Q: The target is zebrafish fatty acid binding protein 1-B.1.

Target sequence: MSFTGKYQLESQEGFVEFMKAVGLPDDMIEKGKDIKSVSEIEENGNQFKVTVTTGSKVLTNSFTIGQEADIETLTGERVKTIVNREGNKLKVVLNRITSITELVDANTLVNTLTLGGLVYKRISKRVA

Starting minibinder: GLKEKEKRKKLKEYRKEFKKFIKEFDDFFDNSNFDKNDDDDYAKFMMYVTRAIFMLARKLDILE

Predicted complex (target, then binder):
Amino acid sequence: MSFTGKYQLESQEGFVEFMKAVGLPDDMIEKGKDIKSVSEIEENGNQFKVTVTTGSKVLTNSFTIGQEADIETLTGERVKTIVNREGNKLKVVLNRITSITELVDANTLVNTLTLGGLVYKRISKRVA
Amino acid sequence: GLKEKEKRKKLKEYRKEFKKFIKEFDDFFDNSNFDKNDDDDYAKFMMYVTRAIFMLARKLDILE
């Protein structure tokens, strides 16, 4: 299956537990339960271009599987990382954070972030 | 020992930074009249969420 497509974030799991572990007050956590994100992925061989739109912020990153890349995050920080591929999964490890992006079927993209014993999932559906 | 003393120093510095972060995040809600349907507010909110995740990763790195 190809990752190329446009995906709309529809649901998330584990957000509250993750933010509680961070130490955020309950009132702040409650305000962040609704989610808006559009991910546009272009895959050409081992080359990827990923554009994520979060509200008014558009963040574009390009990388080659297995090669170190400078990835810009939503904080504006740039981090050096390697994106690896295992079939329909893209895997990134950054510090203690493991991020797995998987096409679980032709129309469903699941991003799973693991940190310590905590799991945070974001489930998106293909819209194009 | 020395390793435990260094860990305690790093945790003290982390707690100061975390307290500053929480104040900044809380001030964002108060000053912006946060509206999750406003695209600018939502973008800033998710920036703070991302920073929070990175801070947790840093805390766990200190503890282990």
């Amino acid at each position: 299956m190809s990752f190329t497509g446009k995906y709309q974030l529809e649901s998330q799991e584990g957000f509250v537990e993750f933010m509680k572990a961070v130490g955020l007050p309950d009132d702040m956590i409650e305000k962040g339960k609704d989610i808006k994100s559009v991910s546009e992925i272009e895959e050409n061989g081992n080359q990827f271009k990923v554009t994520v739109t979060t509200g008014s912020k558009v963040l574009t990153n390009s990388f080659t599987i297995g090669q170190e890349a400078d990835i810009e995050t939503l904080t504006g920080e740039r981090v050096k990382t390697i994106v690896n591929r295992e079939g329909n999964k893209l895997k990134v490890v950054l510090n203690r954070i493991t991020s797995i992006t998987e096409l679980v079927d032709a129309n469903t993209l699941v991003n799973t972030l693991t940190l310590g014993g905590l799991v945070y999932k974001r489930i998106s559906k293909r819209v194009a | 020992g020395l390793k435990e003393k260094e860990k305690r120093k790093k945790l003290k510095e982390y707690r100061k930074e975390f307290k500053k972060f929480i104040k900044e995040f809380d001030d964002f809600f108060d000053n912006s009249n946060f509206d999750k349907n406003d695209d600018d507010d939502y973008a800033k909110f998710m920036m703070y969420v991302t920073r929070a995740i990175f801070m947790l990763a840093r805390k766990l790195d200190i503890l282990e």

A: All structures and outcomes here come from computation, not from experiment.

Q: Does T50E make the binder less effective in the predictions?

A: No, it is predicted to be about equally effective, so the start remains the working design. Binder T50, in the second helix, rests against target loop residues L74 and T75. Glutamate hydrogen-bonds to their backbones and to target T73, but the binder loses contacts elsewhere, including a salt bridge from its D39. The gains and losses may cancel.

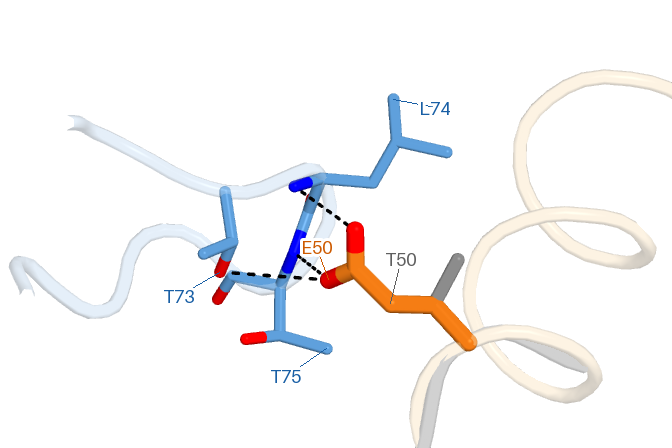
T50E beside target T73, L74 and T75, with the old side chain gray, the new one orange and target residues blue. Each close-up shows one of several predicted models, with close polar atoms joined by dashes; a bond that most other predictions lack is treated as absent in the text.

Q: Y42Q: good idea or bad idea?

A: Good idea; predicted affinity rises slightly, and Q42 enters the working design. Early in the second helix, tyrosine touches target D34, K36 and T54 and hydrogen-bonds to the K36 backbone. Glutamine instead meets target I35 and G55, while binder F45 and M46 also reach I35. The smaller residue may let these hydrophobic neighbors settle closer.

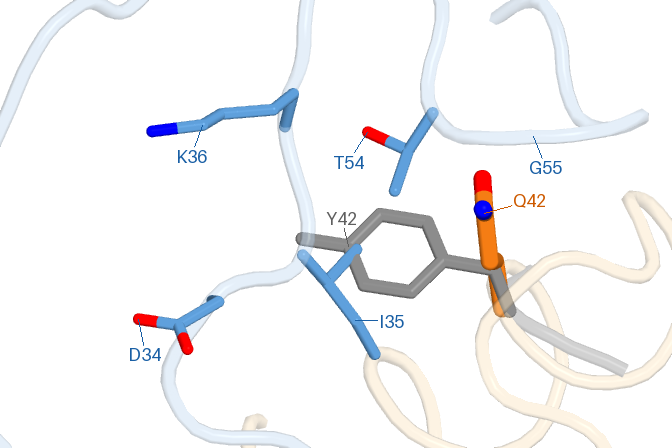
Y42Q with target D34, I35, K36, T54 and G55.

Q: Give me a call on R51H: keep, cut, or indifferent?

A: Indifferent; modelled binding is flat, and R51 stays. This second-helix arginine leans on target T75, which the shorter histidine only grazes. Arginine has no salt bridge with the target to lose, which may explain the tolerance.

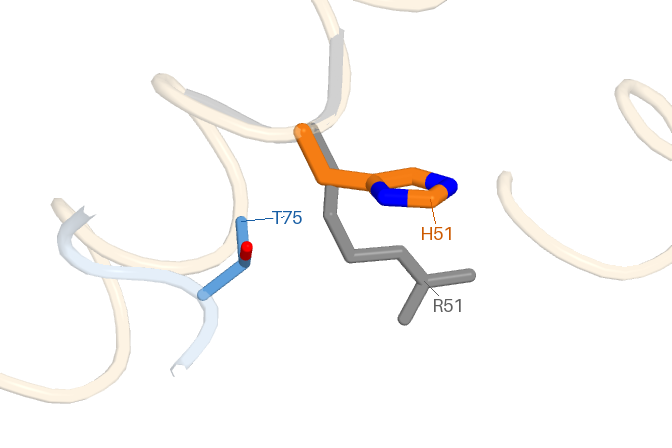
R51H next to target T75.

Q: Does A52M improve predicted binding?

A: No, it comes out roughly neutral and is left out. Alanine in the second helix scarcely reaches target V22 and L24, whereas methionine lies against both and G23. However, binder F18 loses its contacts with target V22 and G23, so one hydrophobic side chain seems simply to replace another on this patch.

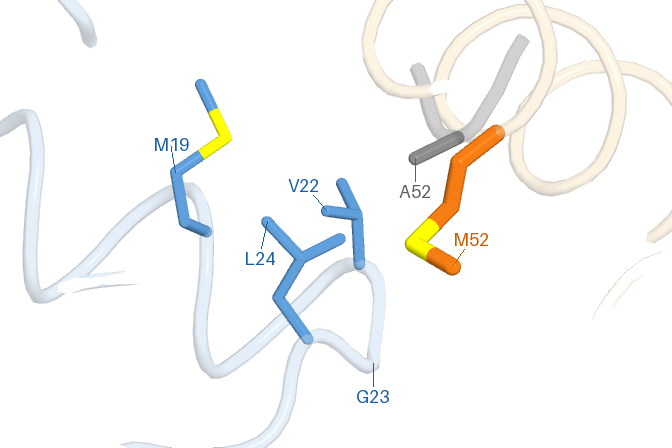
A52M with target M19, V22, G23 and L24.

Q: Do K36Y and D39S together render the binder less effective?

A: No, computed binding is about the same, and neither is adopted. In the binder's connecting loop, lysine only brushes target K31, while tyrosine contacts target D34 and I35 and hydrogen-bonds to their backbones. Binder Q42 loses its contact with I35, possibly offsetting that gain. Serine at 39 preserves aspartate's contacts with target G55 and S56, including a bond between backbones that needs no particular side chain.

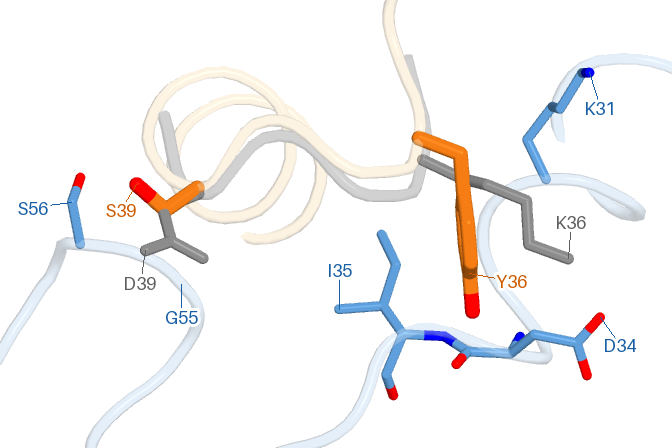
K36Y and D39S with target K31, D34, I35, G55 and S56.

Q: M46V with T50Y: good idea or bad?

A: Neither, really. Predicted binding holds steady, and the working design is unchanged. In the second helix, methionine spans target I35 and T54, but the shorter valine reaches only T54. Tyrosine at 50 keeps target L74 and gives up T75, which binder M47 picks up. Such shifts among neighbors may compensate for the losses.

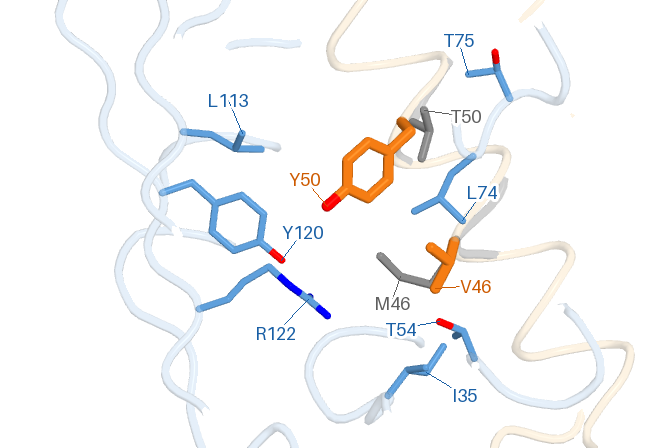
M46V and T50Y with target residues including I35, T54, L74 and T75.

Q: What's the call on I53V: keep, cut, or indifferent?

A: Indifferent; computed binding is flat, so I53 remains. From the second helix, isoleucine meets a hydrophobic cluster of target F18, M19 and I97. Valine, one carbon smaller, loses M19 but holds the other two, which appears to be enough.

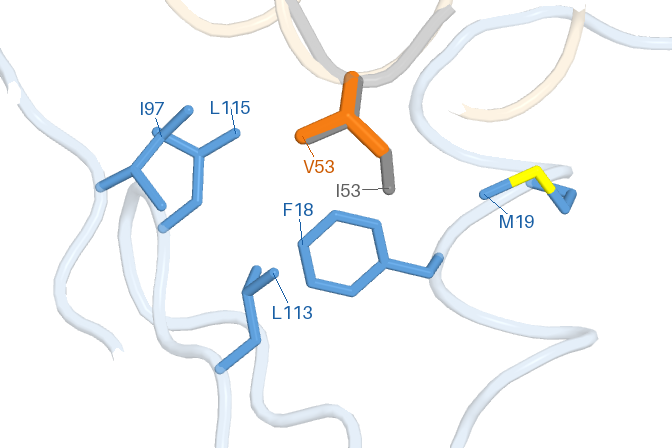
I53V among target F18, M19, I97, L113 and L115.

Q: Do F21L and K36W improve predicted binding?

A: No, they make predicted binding worse, and both are dropped. Binder F21, in the first helix, skims target L24, while leucine finds no lasting contact. Tryptophan in the loop lies against target K31 and I35, where lysine hardly reaches K31, but binder F34 loses K31, and binder F18 and Q42 also shed contacts. The bulky ring may disturb its neighbors, or F21 may support the binder's fold; this pair cannot separate the two.

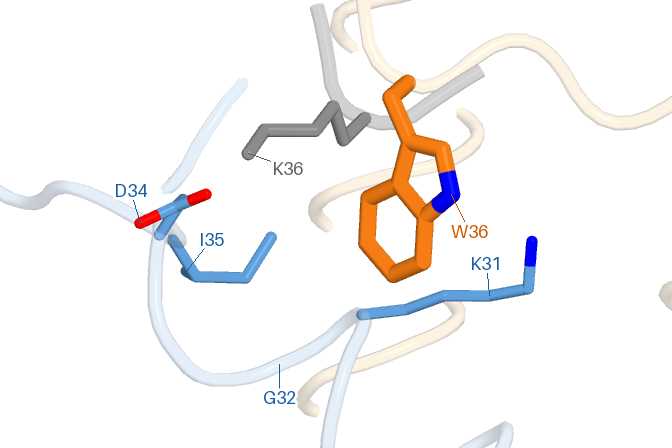
K36W with target K31, G32, D34 and I35.

Q: Does T50H render the binder less effective?

A: No, it is expected to bind about equally well, and threonine stays. Histidine keeps the contact with target L74 and loses T75, which binder F54 now touches. The ring adds no hydrogen bond to the target, so its extra bulk seems to offer little.

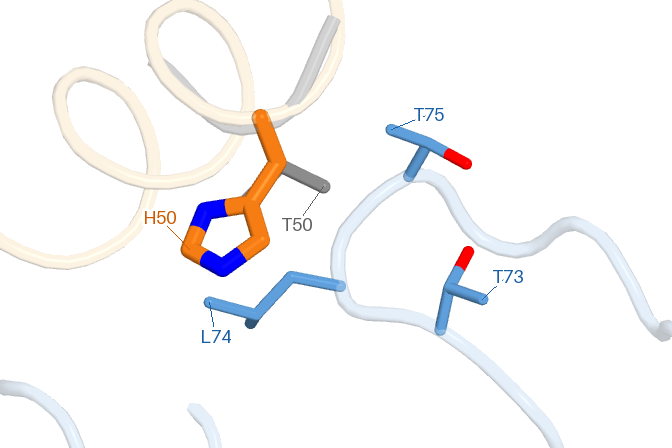
T50H beside target T73, L74 and T75.

Q: L56H plus E64D: good idea or bad idea?

A: Good idea; predicted affinity rises, and both join the working design. Histidine in the second helix sits against target V22 and L115, just as leucine does. At the binder's C-terminus, glutamate merely touches target R96, whereas aspartate forms a salt bridge with it. Binder I22, M47 and A52 also gain contacts with target P25, T75 and L24, respectively. Charge pairing or a better overall fit could be responsible, but neither change can be credited alone.

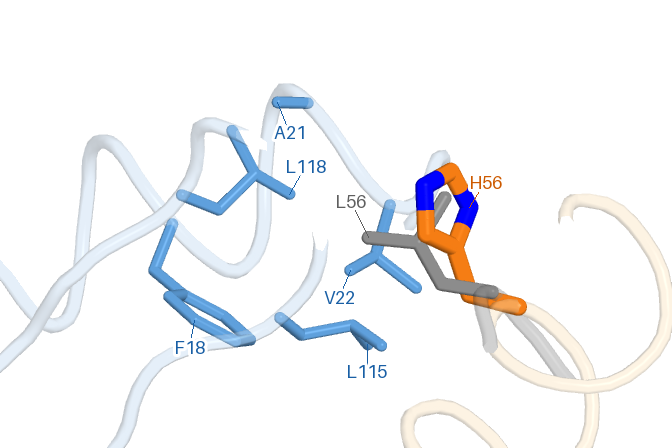
L56H with target F18, A21, V22, L115 and L118.

Q: Keep, cut, or indifferent on F21V with T50D?

A: Indifferent; modelled binding hardly moves, and neither carries forward. Valine loses phenylalanine's faint contact with target L24. Aspartate at 50 gives up target T75 but stays against L74 and hydrogen-bonds to its backbone. Binder F45, M46 and A52 each lose a hydrophobic contact, perhaps balancing the new polar ones.

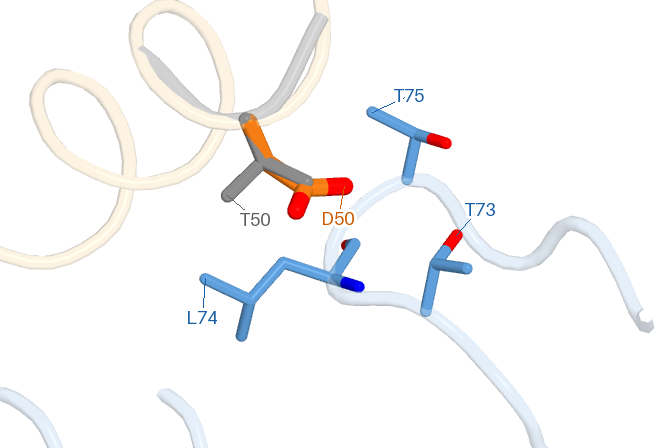
T50D beside target T73, L74 and T75.

Q: Do D39T and D61Y improve modelled binding?

A: No, the prediction is roughly neutral, so both aspartates stay. Threonine reproduces the contacts of binder D39 with target G55 and S56. Late in the second helix, tyrosine trades the salt bridge from D61 to target R96 for a glancing touch. Binder D64 still pairs with that arginine, which may soften the loss.

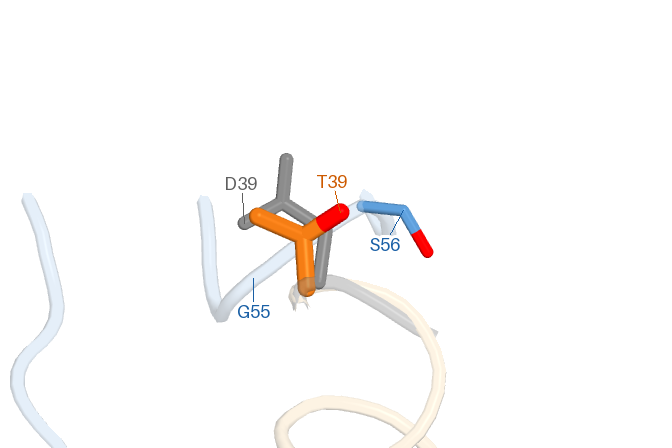
D39T with target G55 and S56.

Q: Does D26R leave the binder less effective?

A: No, it is predicted to be more effective, and R26 goes into the working design. Aspartate in the first helix puts a negative charge close to target D27. Arginine forms a salt bridge with D27 and keeps the contact with target M28. No other contacts change, so turning repulsion into attraction is the likely explanation.

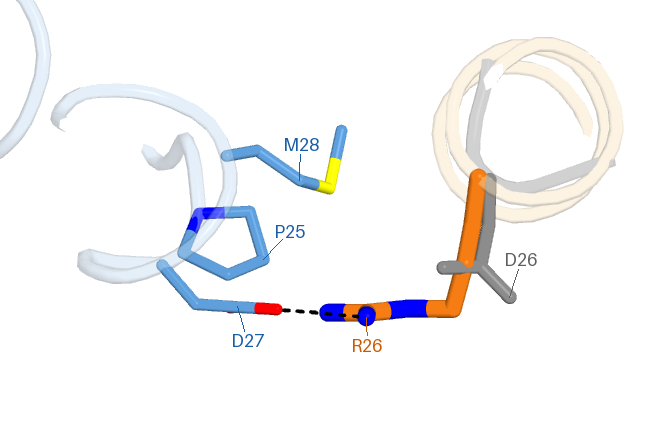
D26R with target P25, D27 and M28.

Q: How about I22V with D64E: good idea or bad?

A: Neither; computed binding holds steady, and the working design stands. In the first helix, isoleucine touches target L24 and P25, while valine touches P25 and M28. Glutamate at 64 keeps the salt bridge with target R96, so either acid can serve. That hints that H56 matters in the earlier paired gain, though the accompanying I22V leaves this uncertain.

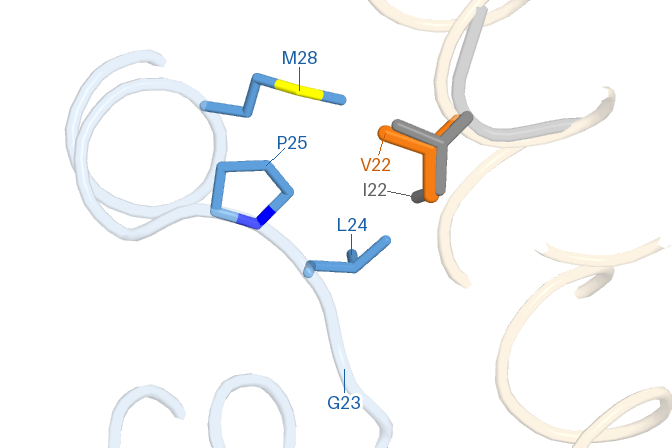
I22V with target G23, L24, P25 and M28.

Q: Your call on V49A: keep, cut, or indifferent?

A: Indifferent; predicted binding is flat, and valine is retained. Midway along the second helix, it nestles against target F15 and M19, whereas alanine only just reaches M19. Binder I22 and M47 lose contacts too. The contacts do not explain why these losses cost so little.

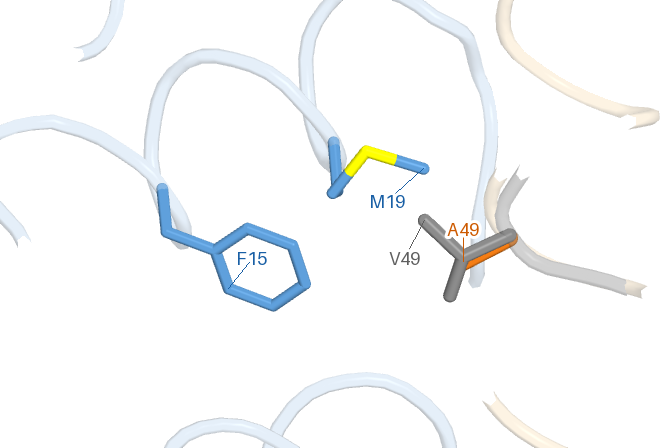
V49A beside target F15 and M19.

Q: Does D39Q improve computed binding?

A: No, it is predicted to be roughly neutral and is not taken up. Like aspartate, glutamine at the start of the second helix rests on target G55 and S56 and keeps the bond between backbones. It adds another hydrogen bond with S56, while binder R26 and Q42 lose some packing. Backbone placement again seems to matter more here than the side chain.

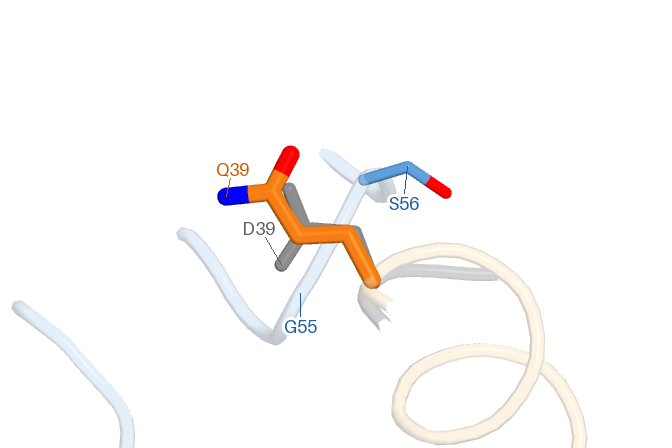
D39Q with target G55 and S56.

Q: Which design comes out best overall?

A: The one carrying D26R, Y42Q, L56H and E64D. It is predicted to bind far better than the start, and its interface is modelled with confidence.

Its sequence: GLKEKEKRKKLKEYRKEFKKFIKEFRDFFDNSNFDKNDDDDQAKFMMYVTRAIFMHARKLDILD

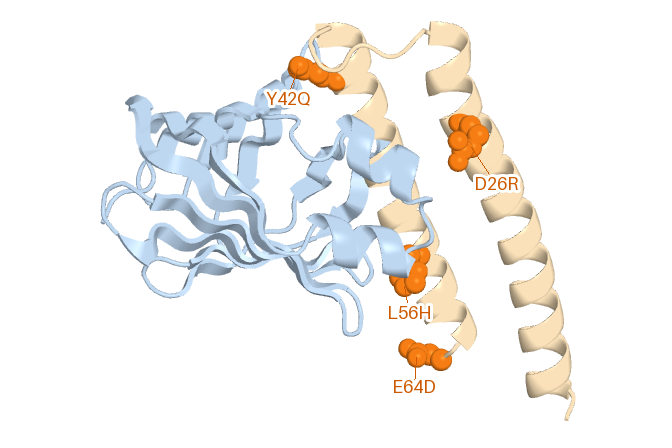
The final complex, with the target pale blue, the binder pale orange and the side chains that differ from the start as orange spheres.

Q: What does this target want from a binder?

A: The predictions favor a broad hydrophobic face with matched charges at its edges. Binder F25, F29 and F45 gather around target M28, F45 and M46 cover target I35, and V49 and I53 meet target F15, F18 and M19. Further along, binder F54, A57 and L60 cover target I97 and L115. Many of these positions are never varied, so their importance is inferred from the structure; 49 and 53 each tolerate a smaller nonpolar residue.

At the edges, the predictions favor a positive side chain at binder 26 facing target D27, and an acid at 61 or 64 near target R96. Glutamine is slightly preferred to tyrosine at 42, and histidine at 56 is favored in combination with aspartate at 64. Position 39 accepts several polar residues, all of which keep its backbone bond to target S56.

They argue against a negative charge at binder 26 and against combining L21 with W36. They also give little reason to add bulk or hydrogen bonds at 50, or bulk at 52, where new contacts come with losses elsewhere and predicted binding stays level.